Mutating a nanobody against a phage head-to-tail stopper

The surface covered by this nanobody was a patch of loops, a stretch of helix and neighboring strands on the head-to-tail stopper protein of an unclassified Dolichocephalovirinae phage. It offered acidic and basic side chains, exposed backbone and a few nonpolar residues.

Target sequence: MRAILRRAIRQAFLALGDIPVKATYKVKTSDSVYDPETGTSSTPSQLIDLPLVAFTRFTVKEMDRDPKIAAKDVKVLFPMEDLGREPSEDDTVIDNKGREWEIVRVLGEPSEQLGMLQCRLS

Starting nanobody sequence: QVQLVESGGGLVQAGGSLRLSCAASGFTLSKTSTYWYRQAPGKEREWVAAIYKGGGGTRYADSVKGRFTISRDNAKNTVYLQMNSLKPEDTAVYYCNVDAKNDYGPRVSYWGQGTQVTVSA

Predicted complex (target, then binder):
Amino acid sequence: MRAILRRAIRQAFLALGDIPVKATYKVKTSDSVYDPETGTSSTPSQLIDLPLVAFTRFTVKEMDRDPKIAAKDVKVLFPMEDLGREPSEDDTVIDNKGREWEIVRVLGEPSEQLGMLQCRLS
Amino acid sequence: QVQLVESGGGLVQAGGSLRLSCAASGFTLSKTSTYWYRQAPGKEREWVAAIYKGGGGTRYADSVKGRFTISRDNAKNTVYLQMNSLKPEDTAVYYCNVDAKNDYGPRVSYWGQGTQVTVSA
């Protein structure tokens, strides 16, 4: 069942032609890395390539039902199998123009095969 | 510790105006989205207005569009709700709400104690 659904979702994205774009999912880790040369700490990031990502608008009906969706928020859609991990509100999406989008919420859907995120420009 | 304190409620005649304040301590309101909700007796709490962090702007419930304005004063760490052209159906306890999330913790919803607004016919 899930394998059939994964193939159907991928075929749907491929059928959209030029609408999906490549994007990068930036995983934020909790561990700080101390740099003794500079005396500073940083939190390292992992980058995951997402080959098929759709950036869409929330509908007026969706926004009317949910006051936590800002007008300029976007819905980011992708085949979940391309991520290889659970998405997190701590993470970031980098679009094909290099803009960084904060993940405001991870949106659920019953199949769990379609990644759905509420994102806001940083 | 995080605290939200609403003020500015009271009794006003229909057509009048009130300005509600939500003063925050323990965090910075400009770095988070702030919401106003209201609850009339016997009814479910309903959303009224939002001011979003960053470039997210503002939004209003249809029942208050054109009459209410949400704003933020960063120097006072306070969010306001200017309520004009008040109607008896605006009578409710008004609550401010902030959803705050640290980098790795759960999102936590903070609420003030509420301020009563009563609009007489």
């Amino acid at each position: 069942m899930r394998a059939i659904l994964r193939r159907a979702i991928r075929q749907a994205f491929l059928a959209l032609g030029d609408i999906p774009v490549k994007a990068t999912y930036k995983v934020k880790t909790s561990d700080s890395v101390y740099d003794p040369e500079t005396g500073t700490s940083s939190t390292p990031s992992q980058l995951i390539d997402l080959p098929l990502v759709a950036f869409t608008r929330f509908t007026v009906k969706e926004m009317d039902r949910d006051p936590k969706i800002a007008a300029k928020d976007v819905k980011v859609l992708f085949p979940m199998e391309d991520l290889g991990r659970e998405p997190s509100e701590d993470d970031t999406v980098i679009d094909n123009k290099g803009r960084e989008w904060e993940i405001v919420r991870v949106l659920g859907e019953p199949s769990e095969q379609l990644g759905m995120l509420q994102c806001r420009l940083s | 510790q995080v605290q939200l304190v609403e003020s500015g409620g009271g009794l006003v005649q229909a057509g009048g105006s009130l300005r509600l304040s939500c003063a925050a301590s323990g965090f910075t309101l400009s770095k988070t989205s702030t919401y106003w909700y209201r609850q009339a007796p016997g009814k479910e709490r309903e959303w009224v207005a939002a001011i979003y962090k960053g470039g997210g702007g503002t939004r209003y419930a249809d029942s208050v569009k054109g009459r209410f304005t949400i704003s933020r004063d960063n120097a006072k760490n306070t969010v306001y709700l200017q309520m004009n052209s008040l109607k008896p159906e605006d009578t409710a306890v008004y609550y401010c709400n902030v959803d705050a999330k640290n980098d790795y913790g759960p999102r936590v919803s903070y609420w003030g104690q509420g301020t009563q607004v009563t609009v007489s016919a």

All structures and binding effects described here were predicted, and none was measured. Residues are numbered sequentially along each chain, without an antibody numbering scheme. Each mutant was made from the running best, initially the starting nanobody, and compared with it. Mutations always refer to the binder.

Mutant 1. Y35->S + G56->R changed a CDR1 tyrosine that rested against target K68 and a CDR2 glycine that grazed target A70. With this pair, the binder's predicted hold on the target loosened greatly. No reliable bound structure emerged. Losing the ring or crowding in an arginine could each have been responsible.

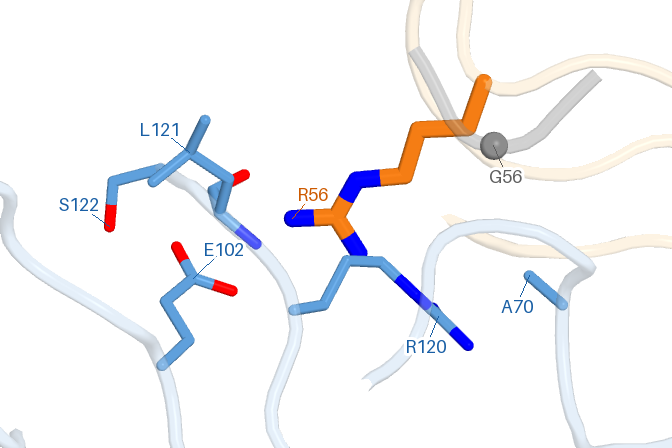
G56->R laid onto the earlier design's pose near target A70, E102 and R120, with the old residue in gray, the new one in orange and the target's residues in blue. These views use one predicted model apiece and draw its polar contacts as dashes; the text counts only contacts that most of the models share.

Mutant 2. K101->F + Y104->L altered CDR3, where K101 lay against target E89 and formed a salt bridge with target D90, while Y104 leaned on target K28. Within the binder, these changes decreased predicted affinity. The new contacts were uncertain. Removing a positive charge beside two acidic residues was a plausible cost, though it could not be separated from the loss of the tyrosine.

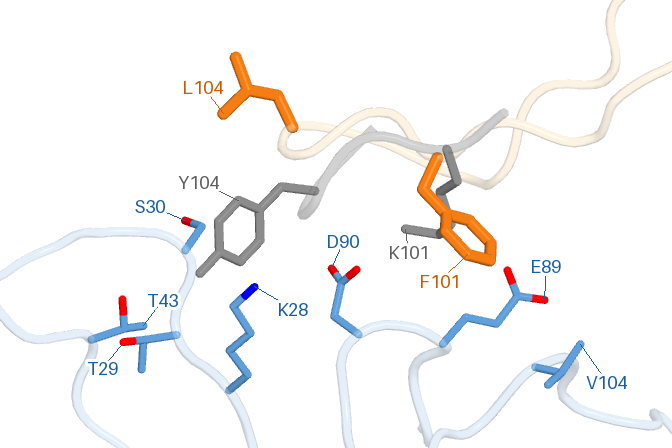
K101->F + Y104->L, with target residues including K28, E89 and D90.

Mutant 3. R59->Y replaced a CDR2 arginine that lay along target M63 and hydrogen-bonded to the backbone of target M63 and I69. The mutation sharply weakened modelled binding, and the nanobody could not be placed with confidence. Arginine can donate hydrogen bonds to several backbone carbonyls at once, which tyrosine's single hydroxyl probably could not match.

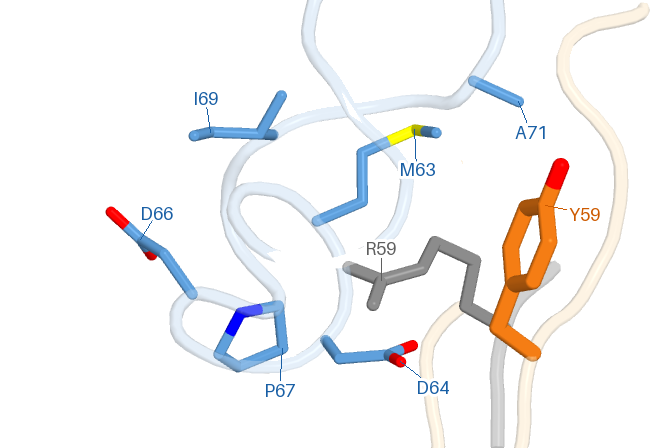
R59->Y, with target residues including M63, D66 and I69.

Mutant 4. Y35->R exchanged the ring resting on target K68 for a long, basic side chain. Following this mutation, predicted binding was greatly reduced. There was no dependable structure to inspect, but the arginine may have both removed a flat support for the lysine and repelled its charge.

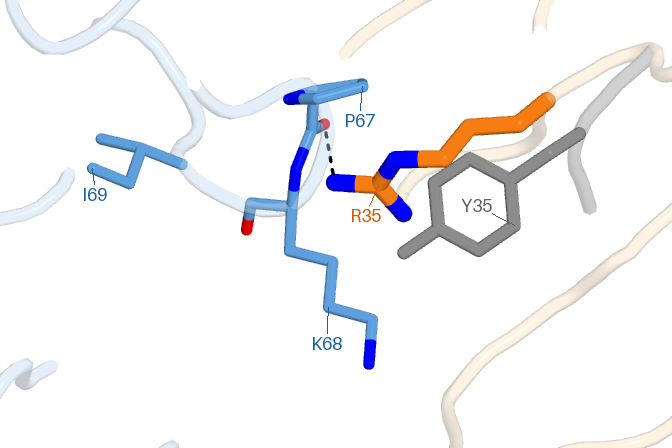
Y35->R beside target P67, K68 and I69.

Mutant 5. Y104->S shortened the CDR3 residue that leaned on target K28. The variant brought no gain and no loss in predicted binding, and was not carried forward. The serine made no lasting contact with the target, which suggested that the ring's contact had been worth little.

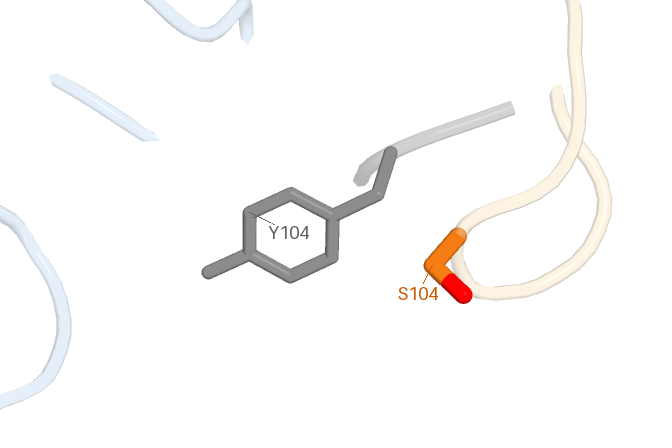
Y104->S, with the old binder laid onto the new pose and no target residue close enough to be drawn.

Mutant 6. Y52->I + D103->N changed two loops. In CDR2, Y52 hydrogen-bonded to the backbone of target P67 and I69 and nestled against target K68, I69 and A70. In CDR3, D103 formed a salt bridge with target K28. With these mutations on the binder, computed binding was far down against the running best. No trustworthy pose was found. Isoleucine's side chain cannot make the tyrosine's hydrogen bonds, a likely cost, although neutralizing D103 may have contributed.

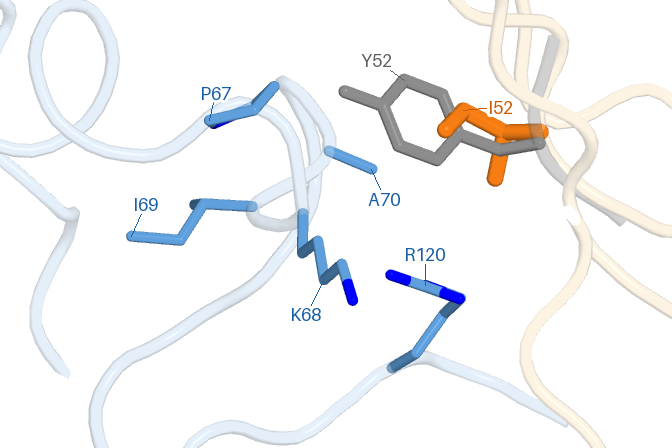
Y52->I laid onto the earlier design's pose, with target P67, K68, I69, A70 and R120.

Mutant 7. R59->V put a short, branched side chain in place of the arginine that reached the backbone of target M63 and I69. With valine there, the binder's modelled grip became much looser, and its placement was uncertain. Since an aromatic and a small nonpolar residue had both fared badly, the position seemed to depend on arginine's reach and hydrogen-bond donors.

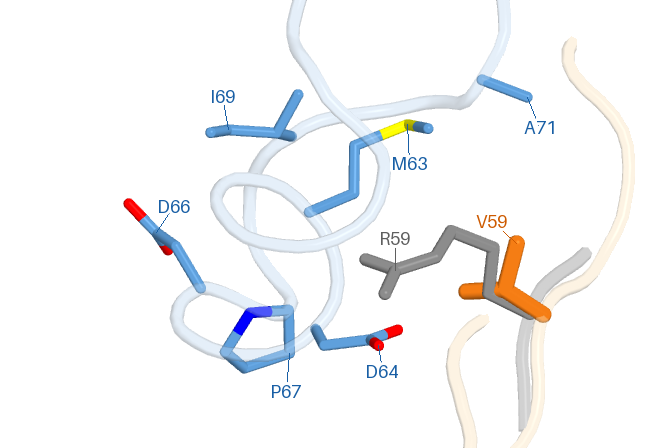
R59->V laid onto the earlier design's pose, with target residues including M63, D66 and I69.

Mutant 8. G56->L added a side chain where CDR2 just brushed target A70. This change greatly decreased the binder's expected affinity and left no clear bound arrangement. Both leucine here and arginine in mutant 1 were bulky, so the site may have lacked room, or the turn may have needed backbone angles that glycine adopts most easily.

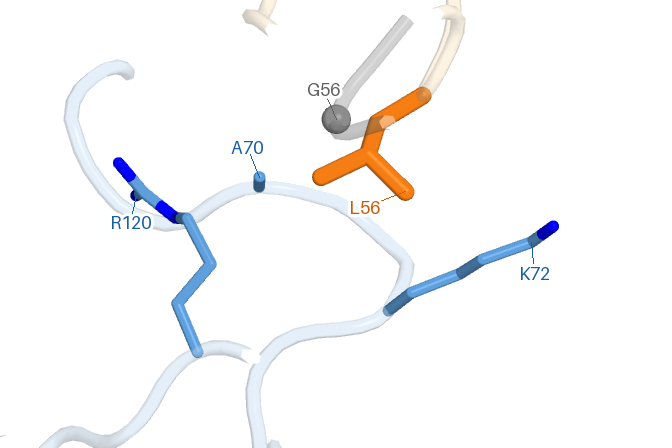
G56->L near target A70, K72 and R120.

Mutant 9. R107->K swapped one basic residue for another in CDR3, where the arginine formed a salt bridge with target E89 and a hydrogen bond to the backbone of target V104. The mutation strengthened predicted binding, and this mutant became the running best. Lysine kept the salt bridge, while the backbone bond was absent from this model. The contacts alone did not explain the gain.

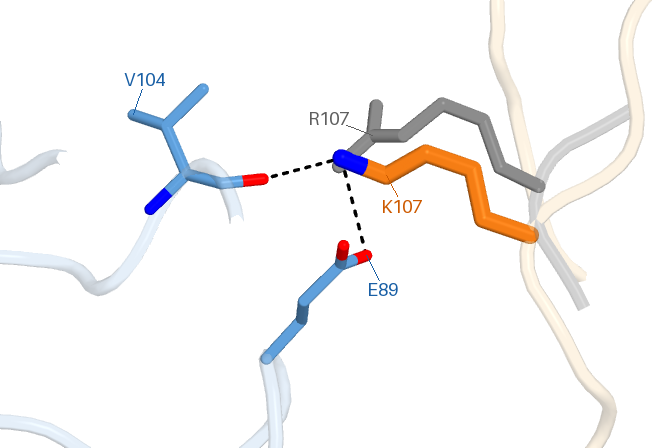
R107->K with target E89 and V104.

Mutant 10. Y104->K replaced a tyrosine that, in the new running best, only skimmed target S30. Following the mutation, computed binding was essentially unaltered, so the tyrosine stayed. Like serine before it, lysine found no stable partner on the target. This position probably lay at the margin of the interface.

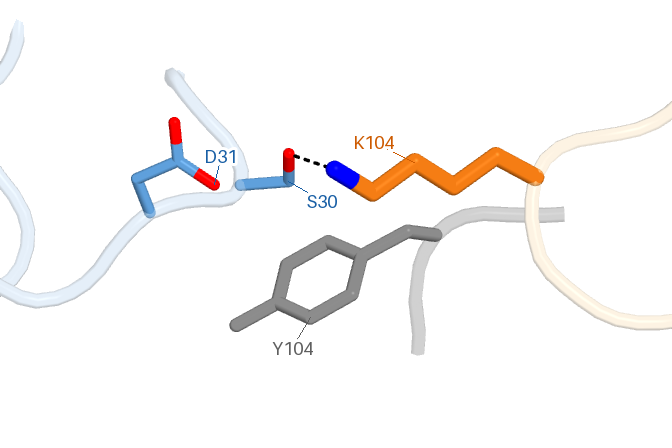
Y104->K near target S30 and D31.

Mutant 11. Y52->W enlarged the aromatic residue that hydrogen-bonded to the backbone of target P67 and I69 and fitted against target K68, I69, A70 and R120. The variant was dropped, as it was predicted to bind far worse. Its contacts could not be assigned. Tryptophan and isoleucine both lack tyrosine's hydroxyl and differ from it in shape, so the site probably called for more than nonpolar bulk.

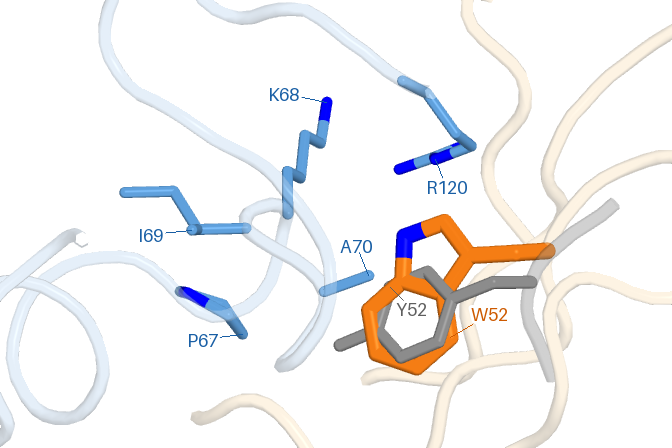
Y52->W with target P67, K68, I69, A70 and R120.

Mutant 12. T28->S + K53->F changed a CDR1 threonine with no persistent target contact and a CDR2 lysine that formed a salt bridge with target E102. With the pair on the binder, predicted binding was up against the running best, and both mutations were carried forward. S28 remained out of contact, while F53 settled against target E102, V104 and R120. Charged side chains have nonpolar stems, and covering two of them along with a valine may have been worth more than an exposed salt bridge. Neither mutation was tested alone, however.

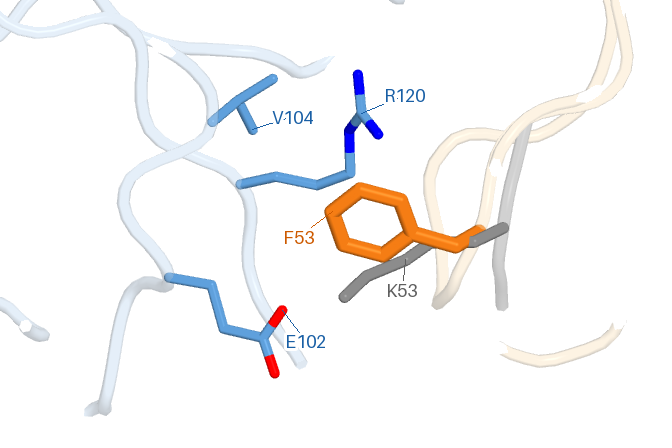
K53->F with target E102, V104 and R120.

Mutant 13. S33->I replaced a CDR1 serine that hydrogen-bonded to target R120. With isoleucine, the binder's predicted hold slackened severely, and no convincing complex was obtained. The larger, branched side chain could not supply that hydrogen bond and may also have crowded the arginine, against which binder Y52 and F53 both rested.

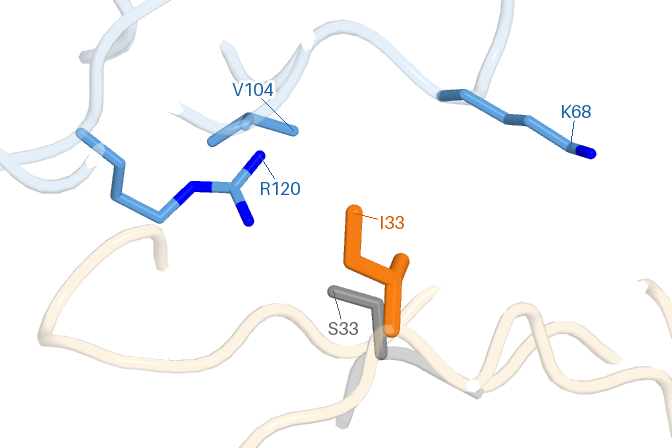
S33->I near target K68, V104 and R120.

Mutant 14. G55->N gave a side chain to a CDR2 glycine that lightly touched target L121. Within the binder, this change increased modelled affinity, and it joined the running best. N55 lay against L121, and the two residues formed a hydrogen bond between their backbones. Asparagine tolerates many of the turn conformations that glycine favors, so it may have added contact while steadying the loop in a position suited to that bond.

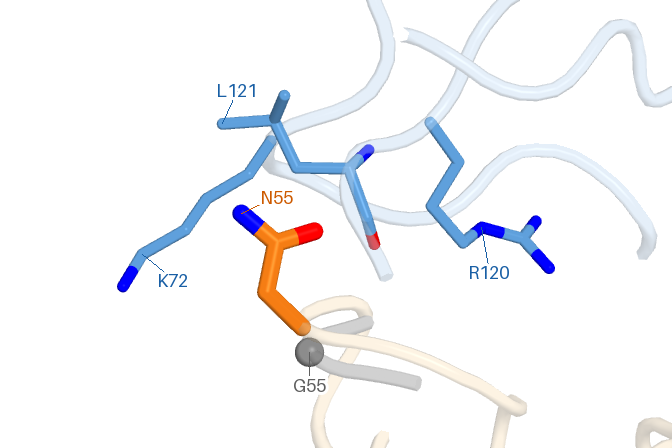
G55->N with target K72, R120 and L121.

Mutant 15. Y35->D + G54->Y altered the tyrosine lying on target K68 and a CDR2 glycine in glancing contact with target L121 and S122. The pair greatly weakened predicted binding and gave no reliable pose. Aspartate might have seemed a natural partner for lysine, yet every mutant lacking Y35 had fared badly, whether the replacement was neutral, basic or acidic. That pointed to the ring's packing, although added bulk at position 54 could also have hurt.

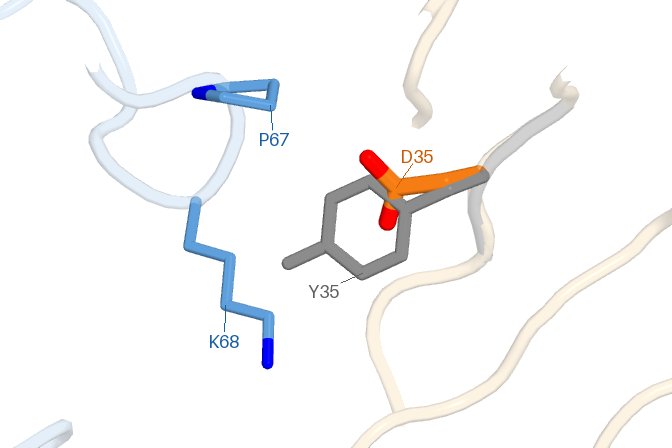
Y35->D laid onto the earlier design's pose, with target P67 and K68.

Mutant 16. F53->G + V108->G removed the ring covering target E102, V104 and R120, along with a CDR3 side chain that had no regular target contact. Following these mutations, computed binding was reduced. G53 scarcely reached R120, and G108 stayed out of contact. Binder N55 lost its backbone bond and packing with target L121. Binder K101 traded its salt bridge with target D90 for packing and a backbone hydrogen bond at target E89, and binder D99 gained packing against target K68. The ring may have helped to seat CDR2, though a more flexible CDR3 could also have shifted the interface.

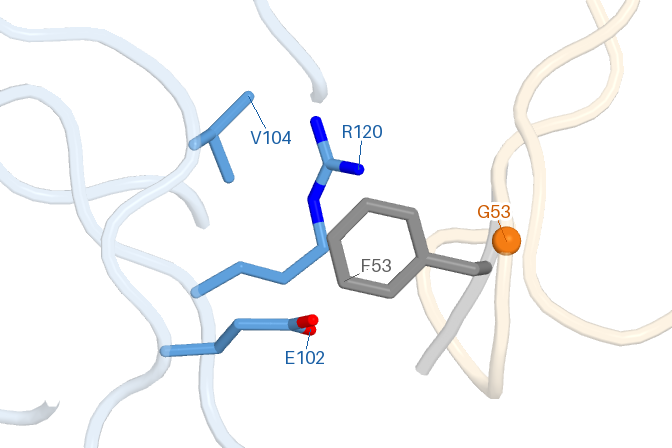
F53->G with target E102, V104 and R120.

Mutant 17. N55->G + K107->L changed the asparagine paired with target L121 and the lysine that, in the running best, both formed a salt bridge with target E89 and hydrogen-bonded to the backbone of target V104. The variant was one to drop, with far poorer predicted binding. G55 only brushed target K72 and L121, and L107 touched E89 without either polar interaction. Undoing the gain of mutant 14 probably cost something, and the missing charge may have added to it.

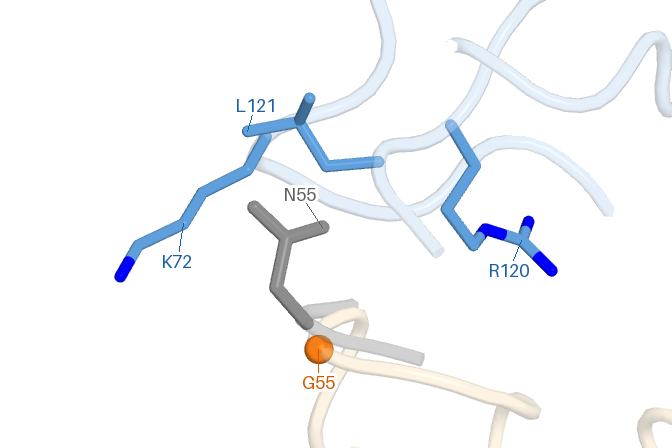
N55->G with target K72, R120 and L121.

Mutant 18. F53->K + S109->E restored lysine in place of the ring on target E102, V104 and R120, and changed a CDR3 serine with no consistent target contact. With these on the binder, modelled binding was far below the running best. K53 regained the salt bridge with E102, E109 grazed target K68, and binder N55 again lost its contacts with target L121. That loss had accompanied both replacements of F53, suggesting that the ring helped to position N55, though each mutant carried a second mutation.

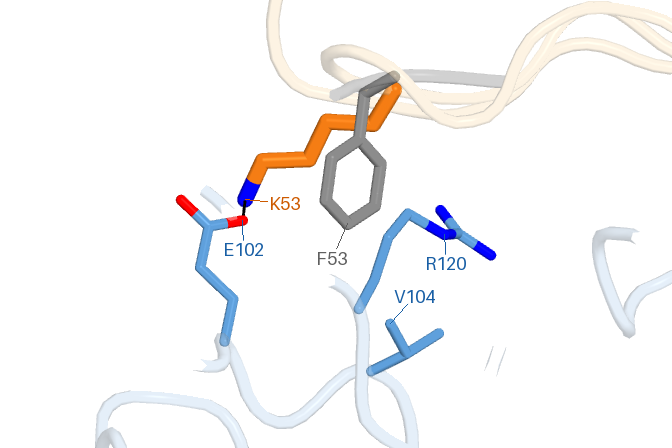
F53->K with target E102, V104 and R120.

The overall best design was mutant 14, which carried T28->S + K53->F + G55->N + R107->K. It was predicted to bind far better than the starting nanobody, and its interface was modelled with confidence.

Final nanobody sequence: QVQLVESGGGLVQAGGSLRLSCAASGFSLSKTSTYWYRQAPGKEREWVAAIYFGNGGTRYADSVKGRFTISRDNAKNTVYLQMNSLKPEDTAVYYCNVDAKNDYGPKVSYWGQGTQVTVSA

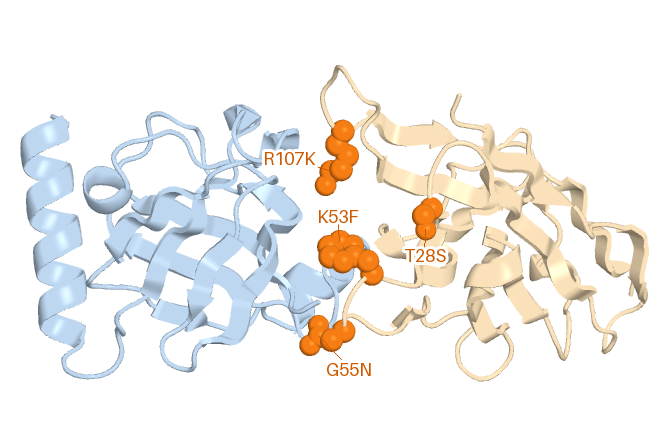
The whole final complex, with the target in pale blue, the binder in pale orange and the side chains that differ from the start as orange spheres.

The predictions favored a binder that gripped the target loop from D66 to A70 with rings and hydrogen bonds. Binder Y35 and W47 lay against target K68 and P67, respectively, while binder Y52 and R59 bonded to the loop's backbone. Around target R120, the preferred set was a small hydrogen-bonding serine at binder position 33, a phenylalanine at 53 and an asparagine at 55 against target L121. CDR3 supplied complementary charges, pairing binder D99, K101 and K107 with target K68, D90 and E89, in that order.

The predictions argued against replacing binder Y35, Y52 or R59, and against adding bulk at 33 or 56. On the less certain evidence of paired mutations, they also disfavored a large residue at 54, loss of the ring at 53 and loss of positive charge at 101 or 107. Binder position 104 accepted serine or lysine with little predicted effect.